Tuning a minibinder against a phage head-tail adapter protein

A lone tryptophan is the only aromatic residue in an arginine-rich site on our target, a phage head-tail adapter protein from Alphaproteobacteria. Facing it is a 73-residue minibinder with three helices. Every structure and binding effect described here is computed rather than measured.

Target sequence: MSGAGELSERFAFDSPTTAPDGSGGNEAGWAEQFSRAAQVIYSRGNESVEAARLAGRSIYKVKLRSDSGTRTITTDWRARDVRRNVVYNIREADAITDRAWVYLVVESGVAV

Starting binder: PPPPLTDAELDRLLDVQTQEYDRVEDEAERRGLGLSHREIERRAFRAAARRLRGYFRRNPDARRQFYDFIFQQ

Predicted starting complex, target first:
């Protein structure tokens, strides 16, 4: 970690659920699994992030401590910035490349 | 180079560190302390080390390796 790498944000992570709707069917929902301190980071020279910003979408790379919870995050889950009350779609989840960290690519402005 | 800690040991130690980080961050927020991430991480490591003091006494290389893993990346 560089001297500027900080887990300065709090993100909550919800997994998708289904629940009975009272009429014999099911409805989709969300269950918060946990929240964690997180770092929002950019990779200079990442063309996908640059292109999304130019198109007015917010795409971020999010760094989390690897633990038994964060290693279970999948792209079916959603992420929420707790302080700002912003919901993100999770585009990518990498719990494999680095033993210490889980890296997510998240996108705002898209229905989740 | 990879640390000599086993994957299972590292996973356990990371879980403890996460728990203490979250506890320290929550306490700092309740008390209005304004701690930086680095200070929260250092306090979390000290608390984790207290929880794990028997293990680290028996395995002092593991304490150093985990410290290096947390603070040198």
């Amino acid at each position: 970690m560089s001297g500027a790498g900080e887990l300065s944000e709090r993100f909550a992570f919800d997994s998708p659920t289904t629940a009975p709707d009272g009429s014999g069917g099911n409805e989709a929902g969300w269950a918060e699994q946990f929240s964690r301190a997180a770092q929002v980071i950019y990779s200079r020279g990442n063309e996908s992030v640059e292109a999304a910003r130019l198109a007015g979408r917010s795409i971020y790379k999010v760094k989390l401590r690897s633990d038994s919870g964060t290693r279970t995050i999948t792209t079916d889950w959603r992420a929420r910035d707790v302080r700002r009350n912003v919901v993100y779609n999770i585009r990518e989840a990498d719990a494999i490349t680095d033993r210490a960290w889980v890296y997510l690519v998240v996108e705002s402005g898209v229905a989740v | 180079p990879p640390p000599p800690l086993t994957d299972a040991e590292l996973d356990r130690l990371l879980d403890v560190q996460t728990q203490e980080y979250d506890r320290v961050e929550d306490e700092a927020e309740r008390r209005g302390l304004g701690l930086s991430h680095r200070e929260i991480e250092r306090r979390a490591f000290r608390a984790a080390a207290r929880r794990l003091r028997g293990y680290f006494r028996r395995n002092p290389d593991a304490r150093r390796q985990f410290y290096d893993f947390i603070f040198q990346q």

At the start, the binder's first helix offers Asp7, Asp11, Asp22 and Glu25 to target Arg99, Arg71 and Arg10. Its second helix meets target Glu6, Leu7 and Arg65, its third rests on Arg99 and Ala100, and its tail reaches the tryptophan, Trp101. All replacements are in the binder, and each mutant is built from and compared with the working design, the best so far.

With F69Y, the binder is expected to bind less tightly. Phe69, in the third helix, lies against target Arg99 and Ala100. Tyrosine adds only a hydroxyl, which may be hard to accommodate there, but the mutant cannot be placed reliably enough to tell.

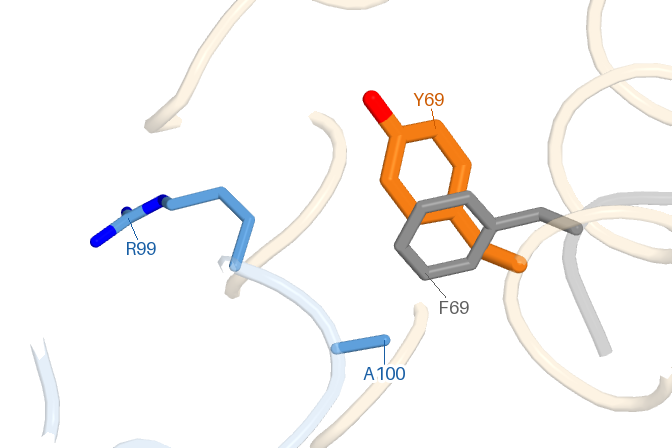
F69Y beside target Arg99 and Ala100, with the old side chain gray, the new one orange and target residues blue. In every panel, a dashed line is a polar contact in that particular model; the text follows the consensus of the predictions, so the two can differ.

H37G sends predicted binding sharply upward. His37, in the second helix, leans on target Glu6 and Leu7 and hydrogen-bonds to Glu6 through its backbone. Glycine only grazes those residues, but binder Gln17 now meets target Arg65, and binder Glu25 gains a salt bridge to target Arg83. Removing the ring may let the rest of the binder settle better. H37G enters the working design.

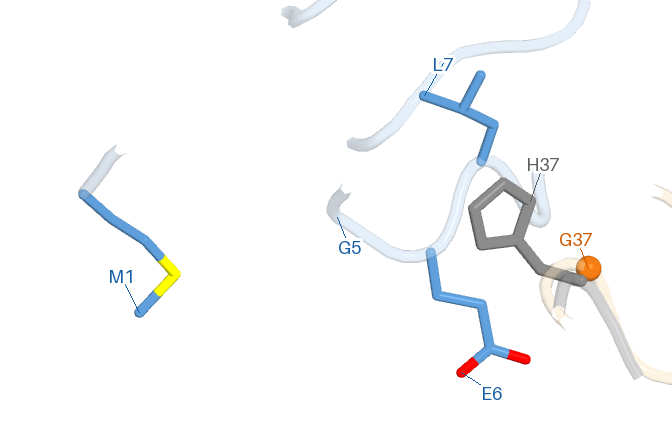
H37G near target Gly5, Glu6 and Leu7.

For E41T, the prediction is greatly reduced binding. Glu41, in the second helix, forms a salt bridge with target Arg65, whereas the shorter, neutral threonine finds no lasting partner. Binder Ile70 gains a backbone hydrogen bond to that arginine, but binder Gln17 loses contact with it. In this setting, the lost bridge seems to go uncompensated.

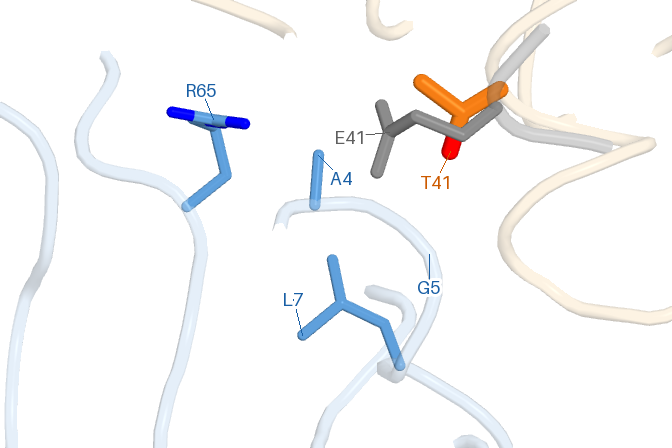
E41T with target Ala4, Gly5, Leu7 and Arg65.

As for E29W, modelled binding suffers badly. Glu29, in the first helix, pairs with target Arg83. Tryptophan still touches that arginine but cannot balance its charge, and contacts loosen at binder Asp15, Gln17 and Thr18. Charge appears to be worth more here than a broad ring.

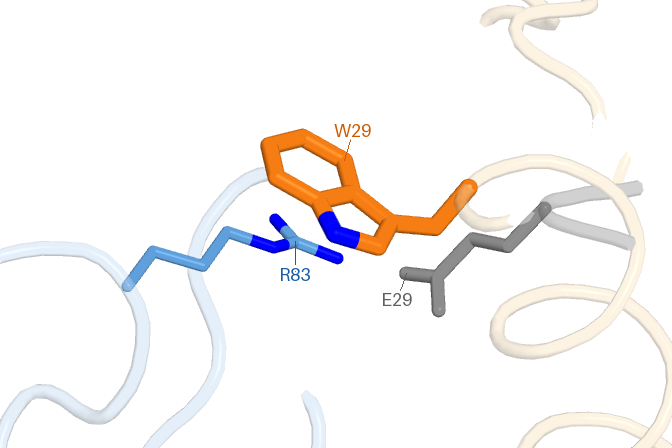
E29W beside target Arg83.

With T18W, E25D and G37S together, the binder is expected to bind far less tightly. Thr18, midway along the first helix, fits against target Arg36 and hydrogen-bonds to target Asp67, while binder Glu25 bridges target Arg10 and Arg83. The mutant has no trustworthy placement. Added bulk at 18 or 37 could be responsible, as could the shorter acid at 25.

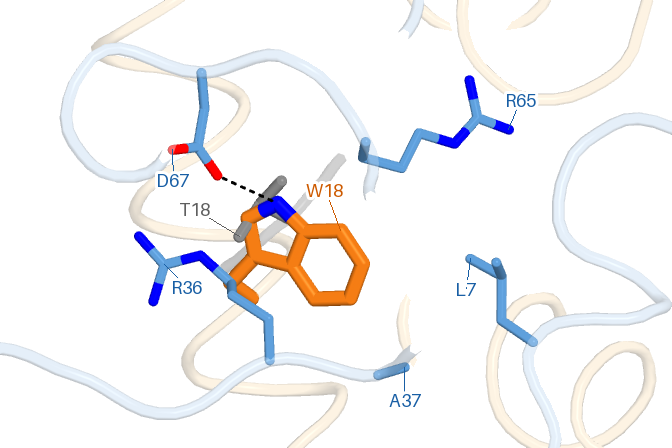
T18W among target Arg36, Ala37, Arg65 and Asp67.

D15Q moves predicted binding steeply downward. Asp15, in the first helix, sits near the like charge of target Asp67, so neutralizing it might seem helpful. Yet it also hydrogen-bonds to the side chain and backbone of target Ser68. Glutamine keeps neither bond, and binder Thr18 loses its hold on target Asp67. Those bonds probably outweigh the repulsion.

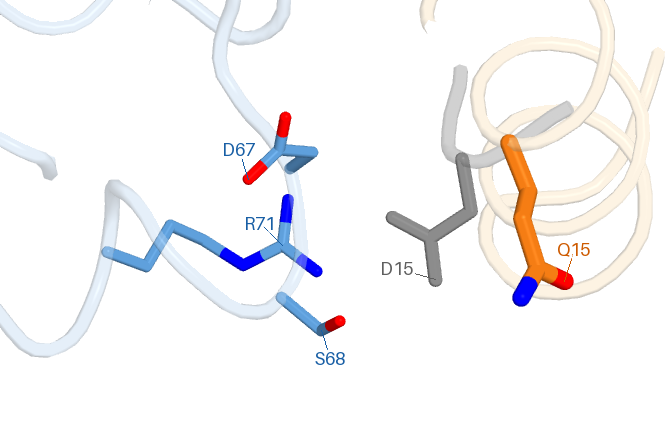
D15Q near target Asp67, Ser68 and Arg71.

The computed verdict on T18E is much weaker binding. A small hydroxyl side chain that bonds to target Asp67 gives way to a longer acid, and the binder's position becomes uncertain. Repulsion from that aspartate is plausible, as is crowding, which would also fit the mutant containing T18W.

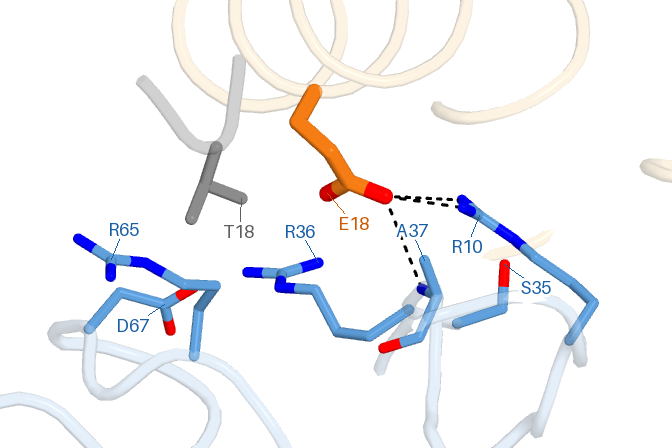
T18E with target Arg10, Arg36, Arg65 and Asp67.

In the case of F71E, predicted binding suffers severely. Phe71, in the third helix, has no consistent contact with the target in the working design, and the mutant cannot be positioned with confidence. The contacts do not explain this loss.

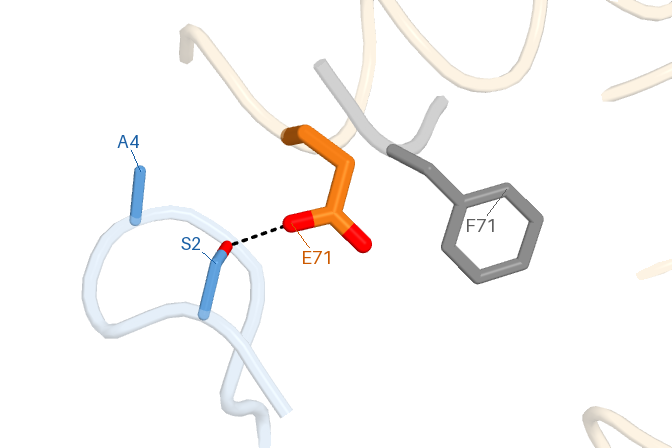
F71E near target Ser2 and Ala4.

With D15L, the binder is expected to hold on far less tightly. Leucine's side chain cannot reproduce the hydrogen bonds from binder Asp15 to target Ser68, and no dependable arrangement emerges. Together with D15Q, this suggests that the polar patch suits a short hydrogen-bond acceptor in the present pose.

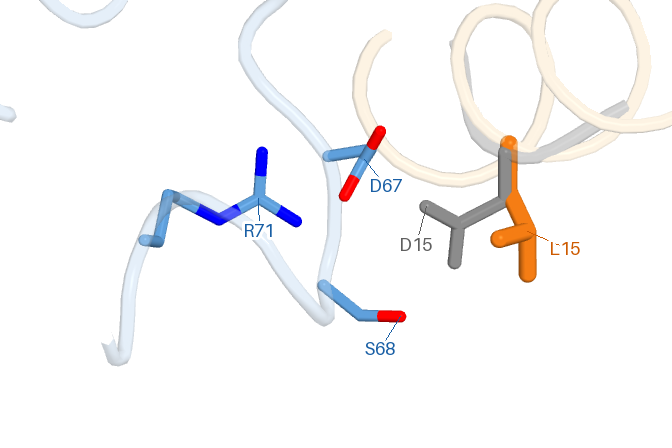
D15L laid onto the earlier design's pose, beside target Asp67, Ser68 and Arg71.

I70L leaves predicted binding about level. Both isomers, in the third helix, only brush target Ala4 and Arg65. Binder Glu41 gains a contact with target Ala4, while binder Gln17 and Glu25 let go of target Arg65 and Arg83, respectively. So light a contact seems to tolerate either shape, and the working design keeps Ile70.

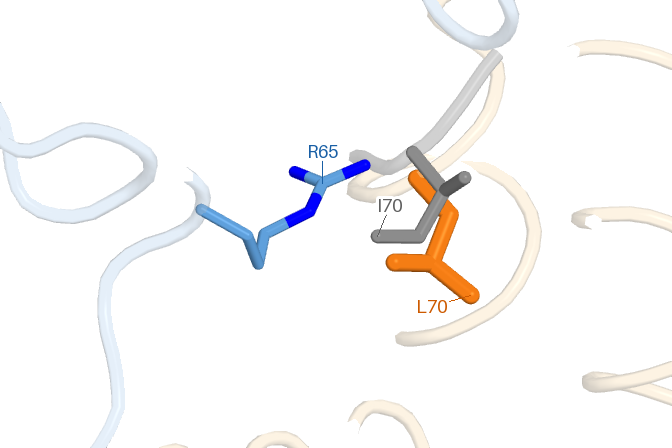
I70L beside target Arg65.

For E25V, the prediction is much poorer binding. Glu25's salt bridges to target Arg10 and Arg83 give way to a small nonpolar contact with target Ala37. The binder shifts and its Asp26 picks up target Arg10, but its Leu14 and Gln17 leave target Arg65. Valine probably offers too little to hold the two arginines.

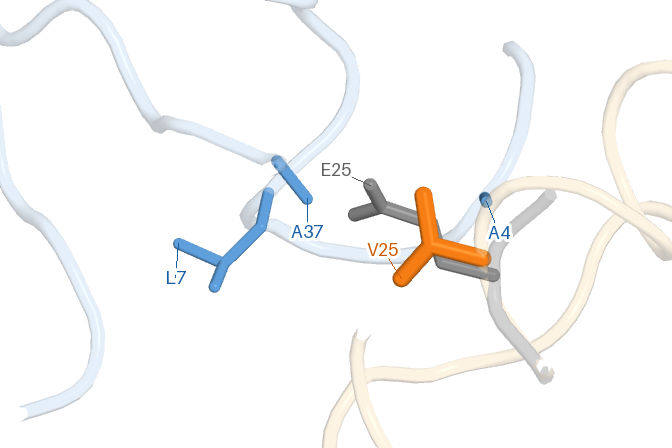
E25V near target Ala4, Leu7 and Ala37, with the old binder laid onto the new pose.

When Q17M, R38M and F71G come together, modelled binding suffers. Methionine at 17, in the first helix, keeps glutamine's contact with target Arg65. At 38, in the second helix, it gives up arginine's hydrogen bond to the backbone of target Ala4 and merely skims target Gly5. Glycine at 71, like phenylalanine, has no steady partner, though it may loosen its helix. The blame cannot be assigned to any one replacement.

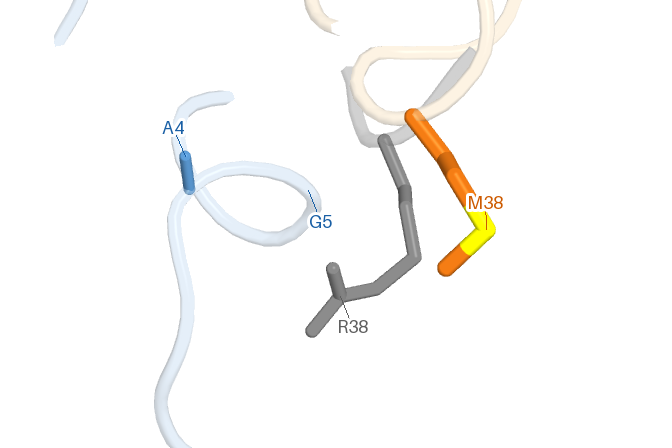
R38M beside target Ala4 and Gly5.

With E25Y, the binder is expected to bind much less tightly. Tyrosine hydrogen-bonds to target Arg83, but the salt bridges to that residue and target Arg10 are gone, and binder Gln17 slips off target Arg65. A neutral bond to one arginine seems a poor substitute for engaging both.

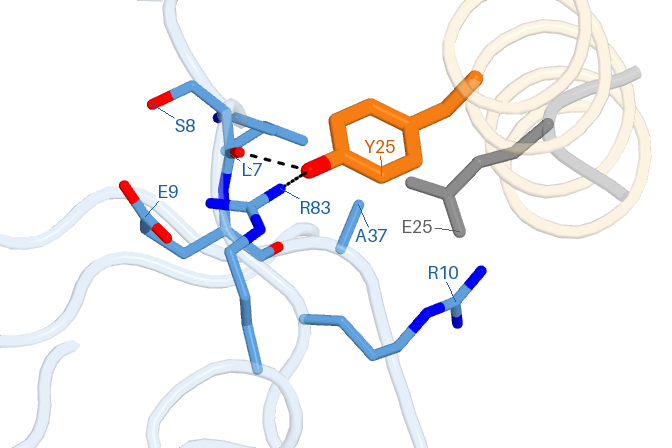
E25Y with target Arg10, Ala37 and Arg83.

D11N, G37S and E41R together push predicted binding downward. The binder adopts a different pose. In the first helix, position 11 trades salt bridges with target Arg71 and Arg99 for contact with Arg36 and hydrogen bonds to Arg65 and Asp67. Binder Arg41 bonds to the backbone of target Gly5 instead of pairing with target Arg65, and binder Ser37 holds nothing steadily. Losing two acids and adding a base probably suits this positive surface poorly, though no replacement is tested alone.

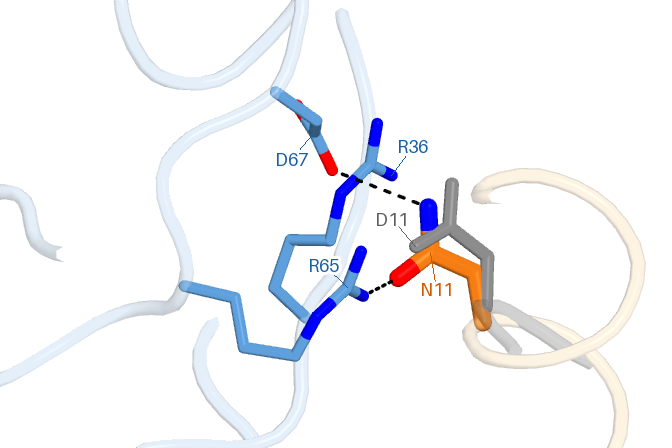
D11N near target Arg36, Arg65 and Asp67, with the old binder laid onto the new pose.

The computed verdict on Q17E, E25W and E41T together is enhanced binding. The pose shifts, and binder Trp25 lies against both target Arg10 and Arg83, whose flat charged groups suit a broad aromatic ring. Binder Thr41 gives up the bridge to target Arg65 but now touches target Ala4 and hydrogen-bonds to the backbone of target Leu7. Binder Glu17 has no stable partner, while binder Leu5 gains a backbone hydrogen bond to target Arg99.

E41T alone is strongly unfavorable in the predictions, so its effect may depend on its companions or on the shifted pose. No single replacement can take the credit, and all three join H37G in the working design.

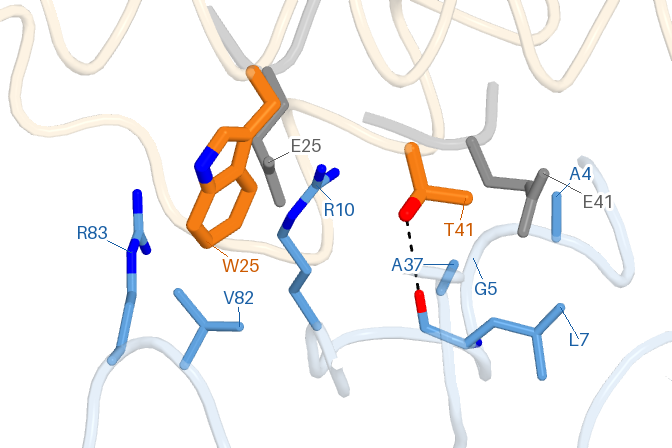
E25W and E41T with target Ala4, Leu7, Arg10 and Arg83, the old binder laid onto the new pose.

As for L14E, predicted binding suffers greatly. Leu14, in the first helix, rests against target Arg65. Glutamate instead forms salt bridges with target Arg71 and Arg99, and the binder shifts. Its Leu5 loses the bond to target Arg99, and its Asp11 leaves target Asp67 and Ser68. New charge pairs apparently do not repay the disturbed fit.

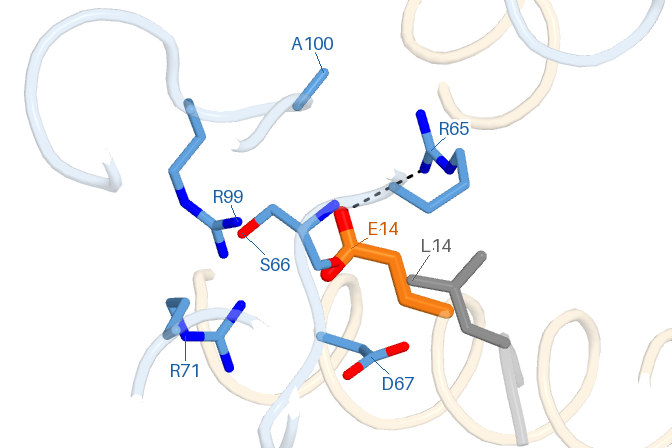
L14E among target Arg65, Asp67, Arg71 and Arg99.

With R38E, T41L and Q72V, the binder is expected to bind less tightly. In the working design, Arg38 pairs with target Glu6, Thr41 bonds to the backbone of target Leu7, and Gln72 in the tail bonds to target Asp98 and Trp101. The mutant sits differently and loses all of these, with its Leu41 just grazing target Arg65. Any of the losses could matter, as could placing an acid near target Glu6.

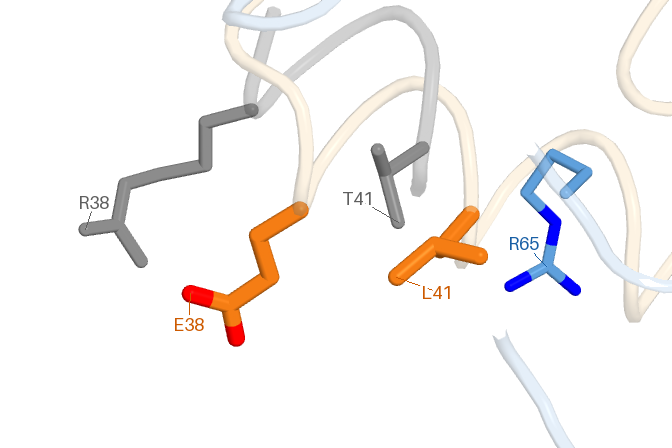
T41L and R38E with target Arg65, the old binder laid onto the new pose.

T6W, L10M and F71Q together drive predicted binding far downward. Trp6, in the binder's opening loop, makes fuller contact with target Arg99 than threonine does. However, binder Met10 loses leucine's light touch on that arginine, and binder Asp7 loses its salt bridge to it. Gln71 also drops the contact that Phe71 now makes with target Gly3. The earlier F71E result casts suspicion on position 71, but these replacements cannot be separated.

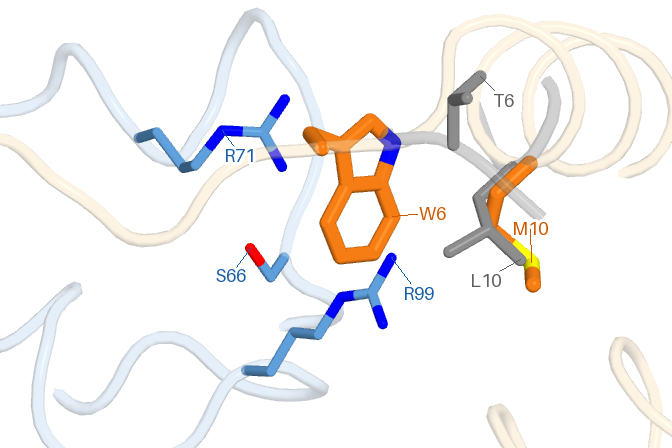
T6W and L10M near target Ser66, Arg71 and Arg99, with the old binder laid onto the new pose.

For Y21H, the prediction is reduced binding. Tyr21, in the first helix, spreads across target Arg10, Arg36 and Ala37. Histidine keeps the alanine contact and hydrogen-bonds to target Arg10, but no longer reaches Arg36. Although binder Phe71 gains contacts with target Met1 and Ser2, the larger ring's coverage seems to count for more.

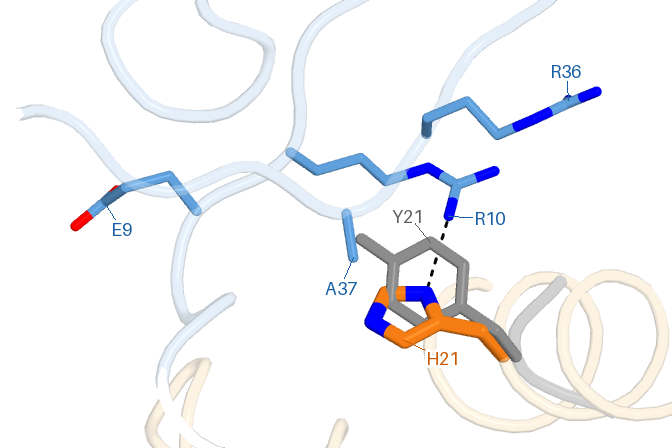
Y21H beside target Glu9, Arg10, Arg36 and Ala37.

The best design overall carries Q17E, E25W, H37G and E41T. It is predicted to bind far better than the starting binder, and its interface is modelled with confidence.

Final sequence: PPPPLTDAELDRLLDVETQEYDRVWDEAERRGLGLSGREITRRAFRAAARRLRGYFRRNPDARRQFYDFIFQQ

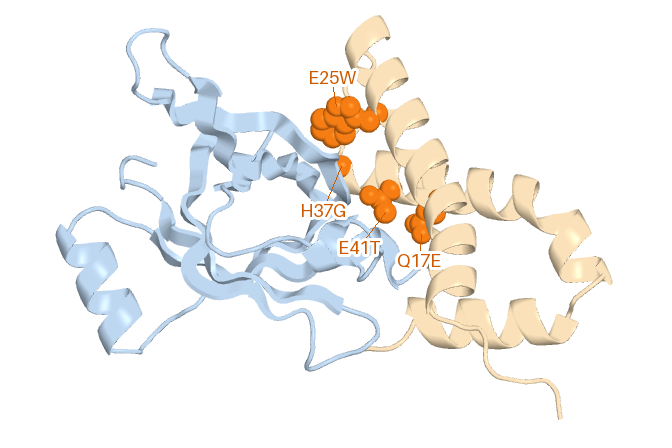
The final complex, with the target pale blue, the binder pale orange and the side chains that differ from the start as orange spheres.

The predictions favor a binder whose first helix meets the target's arginines with well-placed acids: Asp7 for target Arg99, Asp11 for Arg71, Asp22 for Arg10 and Glu29 for Arg83. Between these belong uncharged side chains that lie against the arginines, namely Leu14 on target Arg65, a small Thr18 on Arg36, and Tyr21 across Arg10 and Arg36. Position 25 does best when it engages both target Arg10 and Arg83, as glutamate or, alongside Glu17 and Thr41, as tryptophan.

In the second helix, the predictions favor glycine at 37, and the best design uses Arg38 to pair with target Glu6 and Thr41 to bond to the target's backbone. Farther along, it keeps hydrophobic Phe69, Ile70 and Phe71, with polar Gln72 reaching target Asp98 and Trp101.

The models argue against acids at binder positions 14, 18 and 71, however positive the site looks. They also disfavor glutamine or leucine at 15, histidine at 21, valine or tyrosine at 25, tryptophan at 29, tyrosine at 69, and E41T on its own. Each preference belongs to the design in which it is tested, so a shift in pose is a reason to try a rejected replacement again.